The surface this binder covers on the probable ribonuclease VapC32, from Pseudomonadota, is built mostly from helices and loops, with aromatic and aliphatic side chains lying among polar and acidic ones. The binder is a 71-residue minibinder with two helices, the first of which makes most of the contact. All structures and binding effects here are model predictions, so experiments might show something different.

The target sequence: MMLVDSAIWIDHFDGRNTSLQPLLEQDGVLTHPLVITEIALGNLPQRDSTLQILQNLPHIEEASHAEALALLHSQRLDGSGIGCVDLHLLCAVKRRPGTRLWTRDRKLNKAATAMGLAGHPAAA

The starting binder sequence: MRRRRRRLRRMARILRAFLPVLRYVIRQLERRYRRLAPGGSSDAPAIEELLERFERIEREVERQLERLERQ

Structure prediction before any mutation:
């Protein structure tokens, strides 16, 4: 299973070439409420239908604020350049065995890689 | 003419990208419905309503793509 970052979703819905489709066809994609919120802050084609669909896809279980702060401390993520949403995504993925985070953000990917949580769709 | 063709091609790309996500949610709702309906869950009718809506949208998108790709 892959938790997919908002930037990848946005590129996909804009009709750009992404590797998201094979993961969707393999039933390998998870969503997160904060990712959906970030997508909703942008411009979307077919906005109402897109948000309704995302809200009904499989969700990764959210980490609590306390769990996210504990991860920040234990992994020394202060000053790493990742944001609050990024921290919650890392924490959610860390809690779920066999799940990886797919992101194009370099700083988030660096942190995820260091924790063994980074994923990328297999080359087709 | 070129502006119209670009808009049509962009619309087709957007619909083509939308369709696999829509098909994924339909598959997930179908699995959930099969799990819940035999036990008489009160959530099953709501899931059935979502399925009917998304399946209708899927057929609409497929028809739109057929029209756009014939051009």
């Amino acid at each position: 299973m892959m938790l997919v970052d908002s930037a990848i979703w946005i590129d996909h819905f804009d009709g750009r070439n992404t590797s998201l489709q094979p993961l969707l066809e393999q039933d390998g994609v998870l969503t997160h409420p904060l990712v959906i919120t970030e997508i909703a802050l942008g411009n979307l084609p077919q906005r109402d239908s897109t948000l309704q669909i995302l809200q009904n896809l499989p969700h990764i279980e959210e980490a609590s604020h306390a769990e996210a702060l504990a991860l920040l401390h234990s992994q020394r993520l202060d000053g790493s350049g990742i944001g609050c949403v990024d921290l919650h995504l890392l924490c959610a993925v860390k809690r779920r065995p066999g799940t990886r985070l797919w992101t194009r953000d370099r700083k988030l990917n660096k942190a995820a890689t260091a924790m063994g949580l980074a994923g990328h769709p297999a080359a087709a | 003419m070129r502006r119209r063709r670009r808009r049509l091609r962009r619309m087709a790309r957007i619909l083509r990208a939308f369709l696999p996500v829509l098909r994924y949610v339909i598959r997930q709702l179908e699995r959930r419905y099969r799990r819940l309906a035999p036990g008489g869950s009160s959530d099953a009718p709501a899931i059935e309503e979502l399925l009917e809506r998304f399946e209708r949208i899927e057929r609409e998108v497929e028809r739109q793509l057929e029209r756009l790709e014939r051009q």

Each candidate makes a substitution in the incumbent, the best binder so far, and is judged against it.

Is Q28T expected to be affinity-enhancing or affinity-reducing? It is expected to be enhancing. On the binder's first helix, Q28 rests against target P58, and threonine keeps that contact. The contacts alone do not explain the gain, though a shorter, less flexible side chain may give up less freedom in settling against the proline ring. This candidate becomes the incumbent.

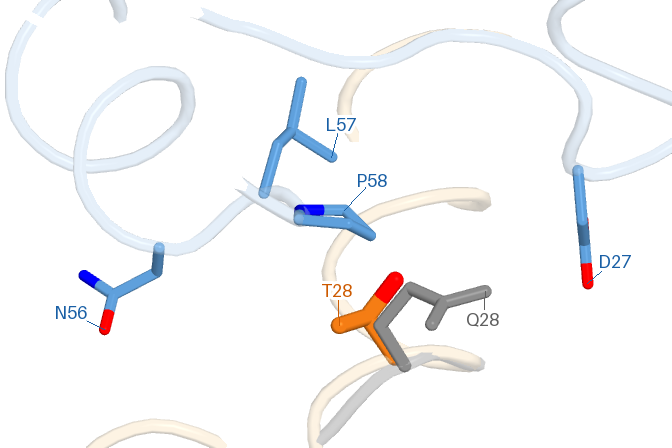
Q28T is shown with the old side chain in gray, the new one in orange, and target D27, N56, L57 and P58 in blue. The close-ups each come from a single predicted structure, whose polar contacts are dashed; the description keeps to bonds found in a majority of the models.

What happens to binding of the target when the binder carries V21A? Predicted binding stays about level. Binder V21, on the first helix, sits against the hydrophobic target residues W9, F13 and L24, whereas alanine meets target F13 and I53. Binder F18 also gains contact with target Q46 and S49, and binder F54 with target N56, which may offset the lost bulk. The incumbent keeps valine.

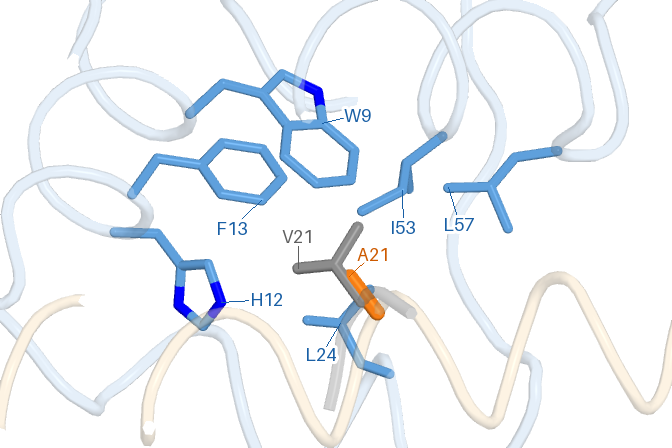
V21A is shown with target W9, F13, L24 and I53.

Hypothetically, would V61T make this binder worse at binding the target or better? Better, by prediction. Position 61 lies on the binder's second helix, where neither valine nor the similarly shaped but more polar threonine has a lasting contact with the target. Elsewhere, binder F18 leaves target F13 and gains target Q46 and S49. The effect may therefore be indirect, perhaps through how the helices sit together, but the contacts do not establish a cause. The incumbent now carries Q28T/V61T.

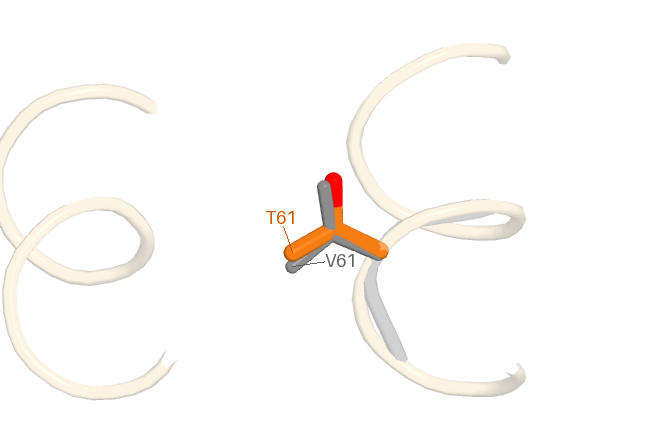
V61T is shown with no target residue near enough to be drawn.

Does F18S sacrifice binding strength? Yes, predicted strength is sacrificed. The ring of F18, on the binder's first helix, lies against target Q46, S49 and I53, while serine only grazes target F13. Other contacts rearrange, and hydrogen bonds from binder R32 to target N56 and from binder R53 to target Q52 disappear. A small polar side chain probably cannot replace the broad nonpolar face of the ring, and F18 stays.

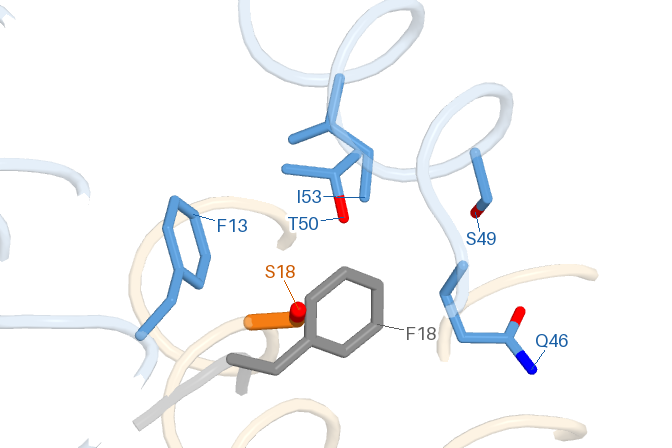
F18S is shown with target F13, Q46, S49 and I53.

What happens to affinity for the target when V21I is introduced into the binder? Computed affinity falls sharply. Isoleucine keeps valine's contacts with target W9, F13 and L24 and also reaches target I53 and L57. Yet binder I14 loses target D14, and binder R32 and R53 lose their hydrogen bonds to the target. Since alanine is tolerated here, the likely reading is a size limit: an extra carbon in a snug space disturbs the fit elsewhere. Touching more residues need not mean fitting better, and the candidate is set aside.

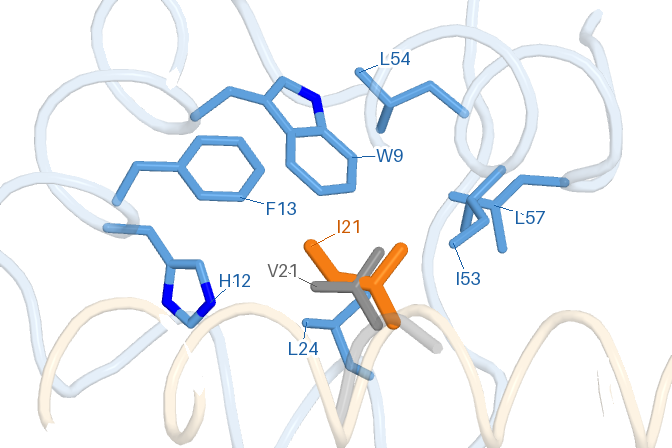
V21I is shown with target W9, F13, L24, I53 and L57.

Is the effect of R27I on interface affinity enhancing, neutral or detrimental? The modelled effect is detrimental. From the binder's first helix, R27 forms a salt bridge with target D27 and a hydrogen bond to the backbone of target L24. Isoleucine's side chain can do neither and finds no steady partner. Binder P20 and V21 also lose target L24, and binder Y24 loses its hydrogen bond to target D27, suggesting that the arginine helps seat this whole stretch. R27 is retained.

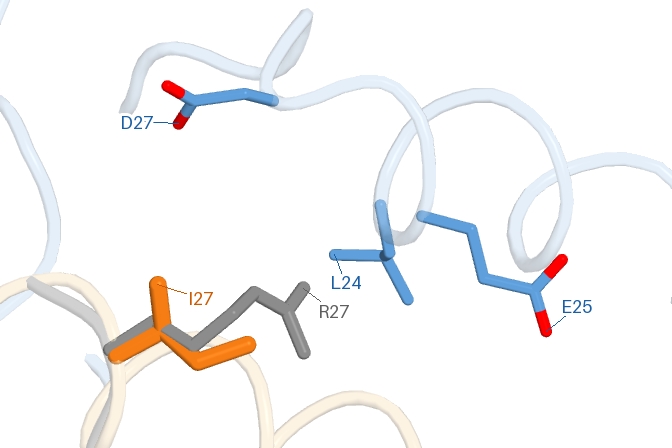
R27I is shown with target L24, E25 and D27.

Is A17E expected to enhance affinity or reduce it? It is expected to reduce it. A17, on the binder's first helix, touches target H12 and makes a backbone hydrogen bond to it. Glutamate preserves both and adds a further hydrogen bond to that histidine, while binder F18 loses target S49. One possible cost is placing a negative charge near a target segment that already carries D11 and D14. The incumbent keeps alanine.

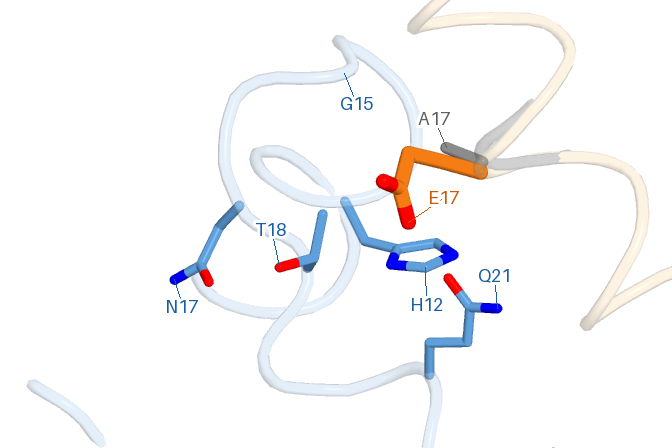
A17E is shown with target H12, G15, N17 and Q21.

What happens to binding when the binder carries R32E? Binding probably stays level, according to the prediction. R32, on the binder's first helix, donates a hydrogen bond to the backbone of target N56, and glutamate has no persistent target contact. That even a charge reversal is tolerated suggests the bond is worth little, perhaps because water readily replaces it. With no gain, the substitution is not carried forward.

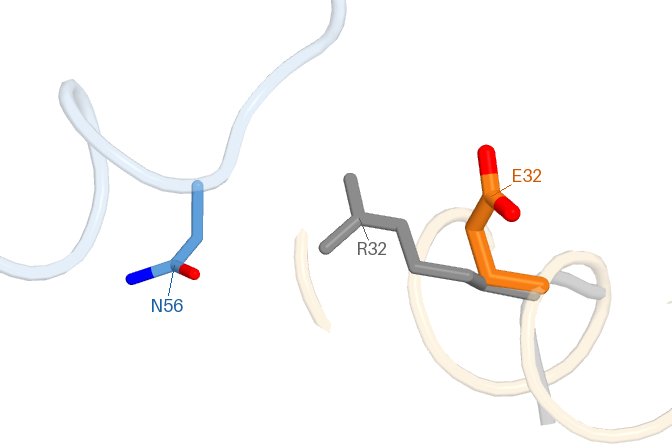
R32E is shown with target N56.

Would A17F make this binder worse at binding the target or better? Neither, as modelled. Phenylalanine retains alanine's contact and backbone hydrogen bond with target H12 and extends across target G15, R16 and N17. Binder R13 gains a hydrogen bond to the backbone of target G15, while binder P20 loses target L24. There appears to be room for a ring, but covering this largely polar stretch brings no net benefit. The incumbent stands.

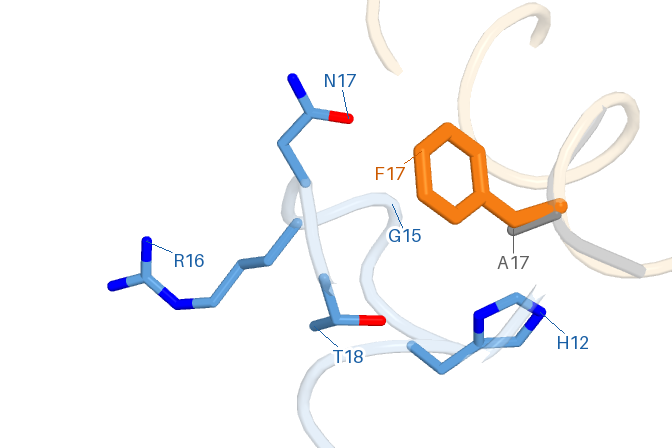
A17F is shown with target H12, G15, R16 and N17.

Does T28K give up binding strength? Yes, it is predicted to. Lysine still touches target P58, as threonine does, but the surroundings shift. Binder V21 and F54 gain contacts, while binder F18 loses target Q46, binder P20 loses target L24, and binder Y24 loses its hydrogen bond to target D27. Threonine outperforms both glutamine and lysine, which suggests that a compact side chain suits this spot better than a long, flexible one. T28 remains.

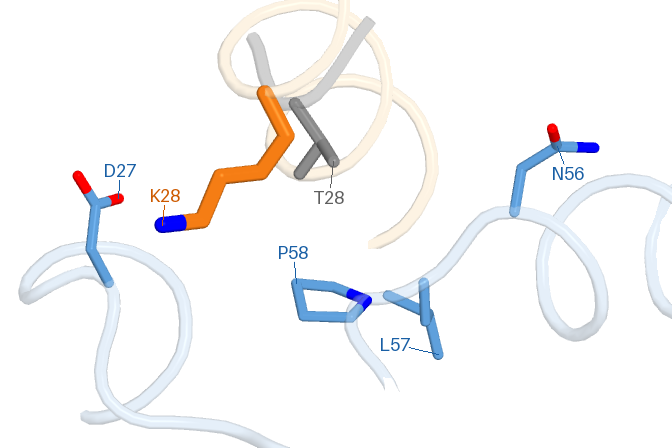
T28K is shown with target D27, N56, L57 and P58.

What happens to affinity when L50P is introduced? Predicted affinity falls. L50, on the binder's second helix, only brushes target Q52 and N56, and proline makes no sustained contact. Proline lacks the backbone hydrogen needed for helical bonding, so a distorted helix is a likelier cause than the loss of such light contact. Changes along the binder's first helix fit that idea: despite some gains elsewhere, F18, L22 and R32 lose target Q46, I53 and N56, respectively. Leucine is kept.

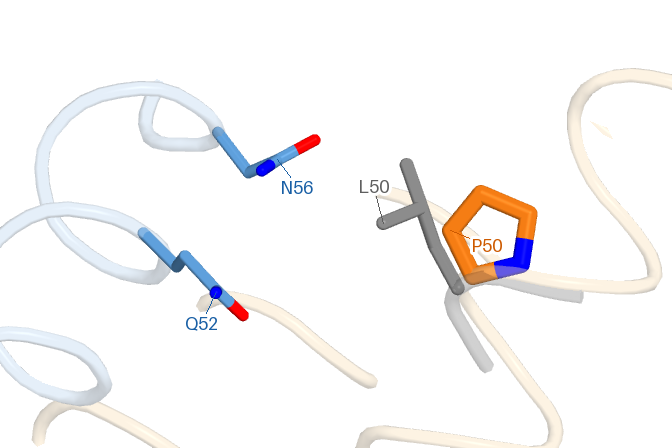
L50P is shown with target Q52 and N56.

How should the effect of Y24D on interface affinity be classified: enhancing, neutral or detrimental? It is computed to be strongly detrimental. Y24, on the binder's first helix, nestles among target L24, D27, V29, L57 and P58 and hydrogen-bonds to the backbone of target D27 and V29. Aspartate retains packing only with target L24 and L57, loses those bonds, and brings its negative charge close to target D27. Lost packing and charge repulsion probably act together, and the incumbent is unchanged.

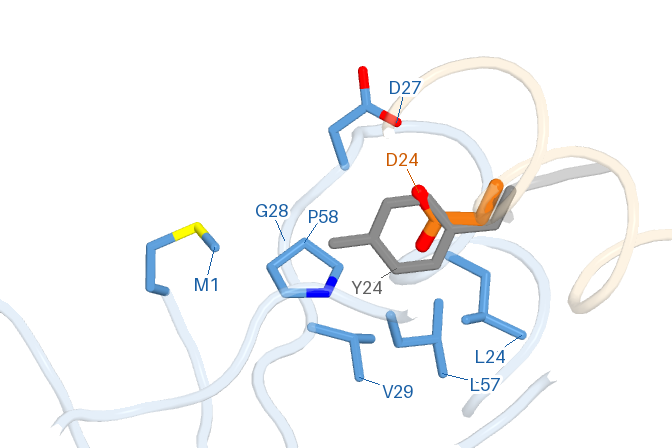
Y24D is shown with target L24, D27, V29, L57 and P58.

Is V25A expected to be affinity-enhancing or affinity-reducing? It is expected to be neither. V25, on the binder's first helix, presses against target I53, N56 and L57, which alanine scarcely reaches. Binder L29 and F54 gain contact with target N56 as binder R32 loses its hydrogen bond there, so other side chains may make up for the missing bulk. Valine stays in the incumbent.

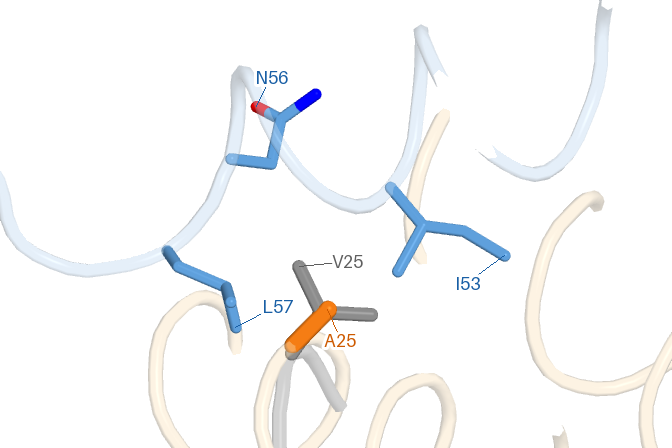
V25A is shown with target I53, N56 and L57.

What happens to binding of the target when the binder carries L15F? Modelled binding stays about level. L15, on the binder's first helix, makes glancing contact with target Q46, and phenylalanine lies against it more fully. Meanwhile, binder F18 trades target S49 for target F13. Extra nonpolar contact with a polar loop residue seems to add little here, and the candidate is not adopted.

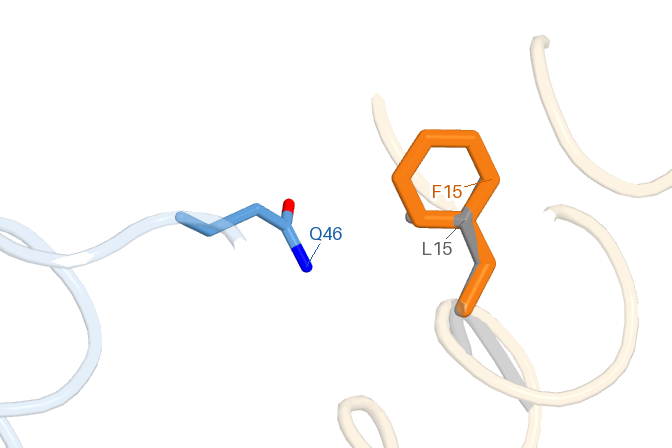
L15F is shown with target Q46.

Hypothetically, would Y24F make binding worse or better? Neither better nor worse, by prediction. Removing the hydroxyl removes the hydrogen bonds to the backbone of target D27 and V29, but the ring still contacts target L24, D27, V29, L57 and P58. Set beside Y24D, this suggests that ring packing supplies most of the position's value. The hydroxyl's bonds may only repay the cost of taking it out of water. The incumbent keeps tyrosine.

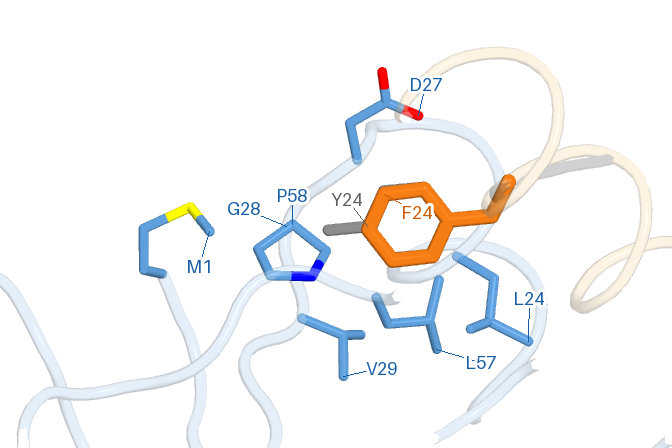
Y24F is shown with target L24, D27, V29, L57 and P58.

Does A17Q sacrifice binding strength? No, predicted strength is preserved. Glutamine keeps alanine's interactions with target H12, adds hydrogen bonds to that residue and to the backbone of target N17, and touches target G15. These additions bring no clear gain, so alanine stays. Because glutamine resembles glutamate in size, and bulky phenylalanine is also tolerated, charge is the likeliest reason for the A17E penalty.

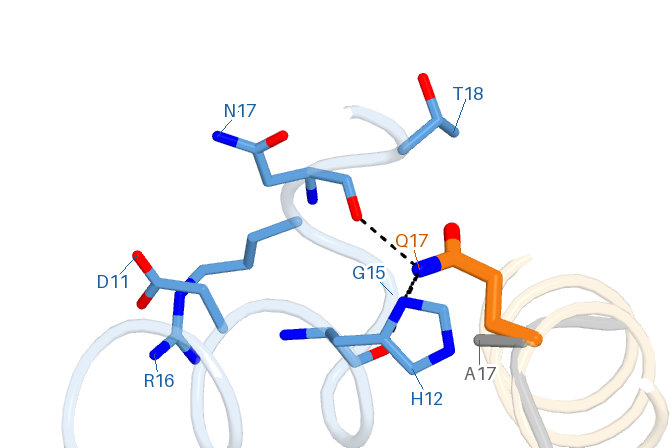
A17Q is shown with target D11, H12, G15 and N17.

What happens to affinity for the target when R31M is introduced? Computed affinity holds steady. R31, on the binder's first helix, forms a salt bridge with target D27, whereas uncharged methionine has no stable target contact. Binder R27 still pairs with the same aspartate, which may make the bridge from position 31 dispensable. The incumbent is retained.

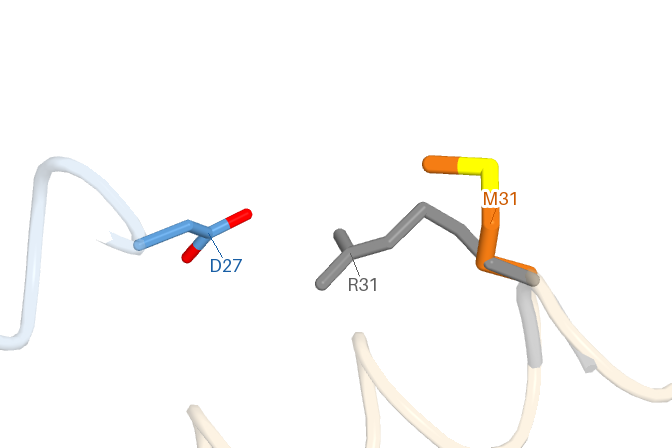
R31M is shown with target D27.

The best design overall is Q28T/V61T, which is predicted to bind better than the starting binder.

Its sequence: MRRRRRRLRRMARILRAFLPVLRYVIRTLERRYRRLAPGGSSDAPAIEELLERFERIERETERQLERLERQ

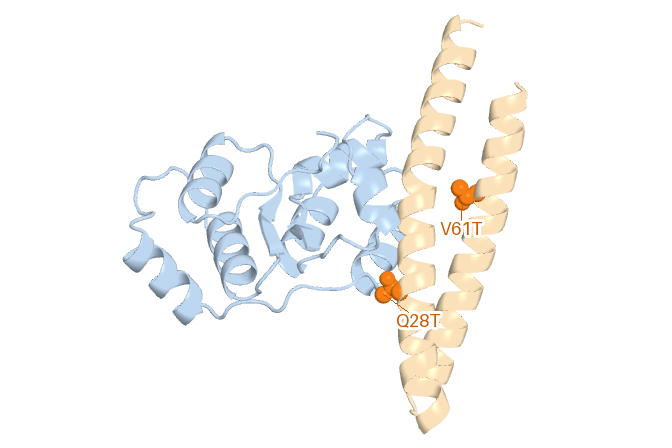
The whole final complex is shown with the target in pale blue, the binder in pale orange, and the Q28T/V61T side chains as orange spheres.

Against this target, the predictions favor a first helix that carries the interface through well-fitted nonpolar side chains and a charged anchor. Binder position 24 wants an aromatic ring, tyrosine or phenylalanine, among target L24, V29, L57 and P58. Binder position 18 favors phenylalanine over serine beside target I53, and position 21 needs to stay small, as valine or alanine, against target F13. Arginine is favored at binder position 27, where it engages both target D27 and the backbone of target L24. Threonine is preferred at binder position 28, beside target P58, and also at position 61, away from the interface, for reasons that remain unclear.

Binder positions 15, 17, 25, 31 and 32 each accept some change on their own, without a predicted gain. What the predictions advise avoiding in the binder is negative charge at 17 or 24, a small polar residue at 18, added bulk at 21, loss of the arginine at 27, a long flexible side chain at 28, and proline within the second helix at 50.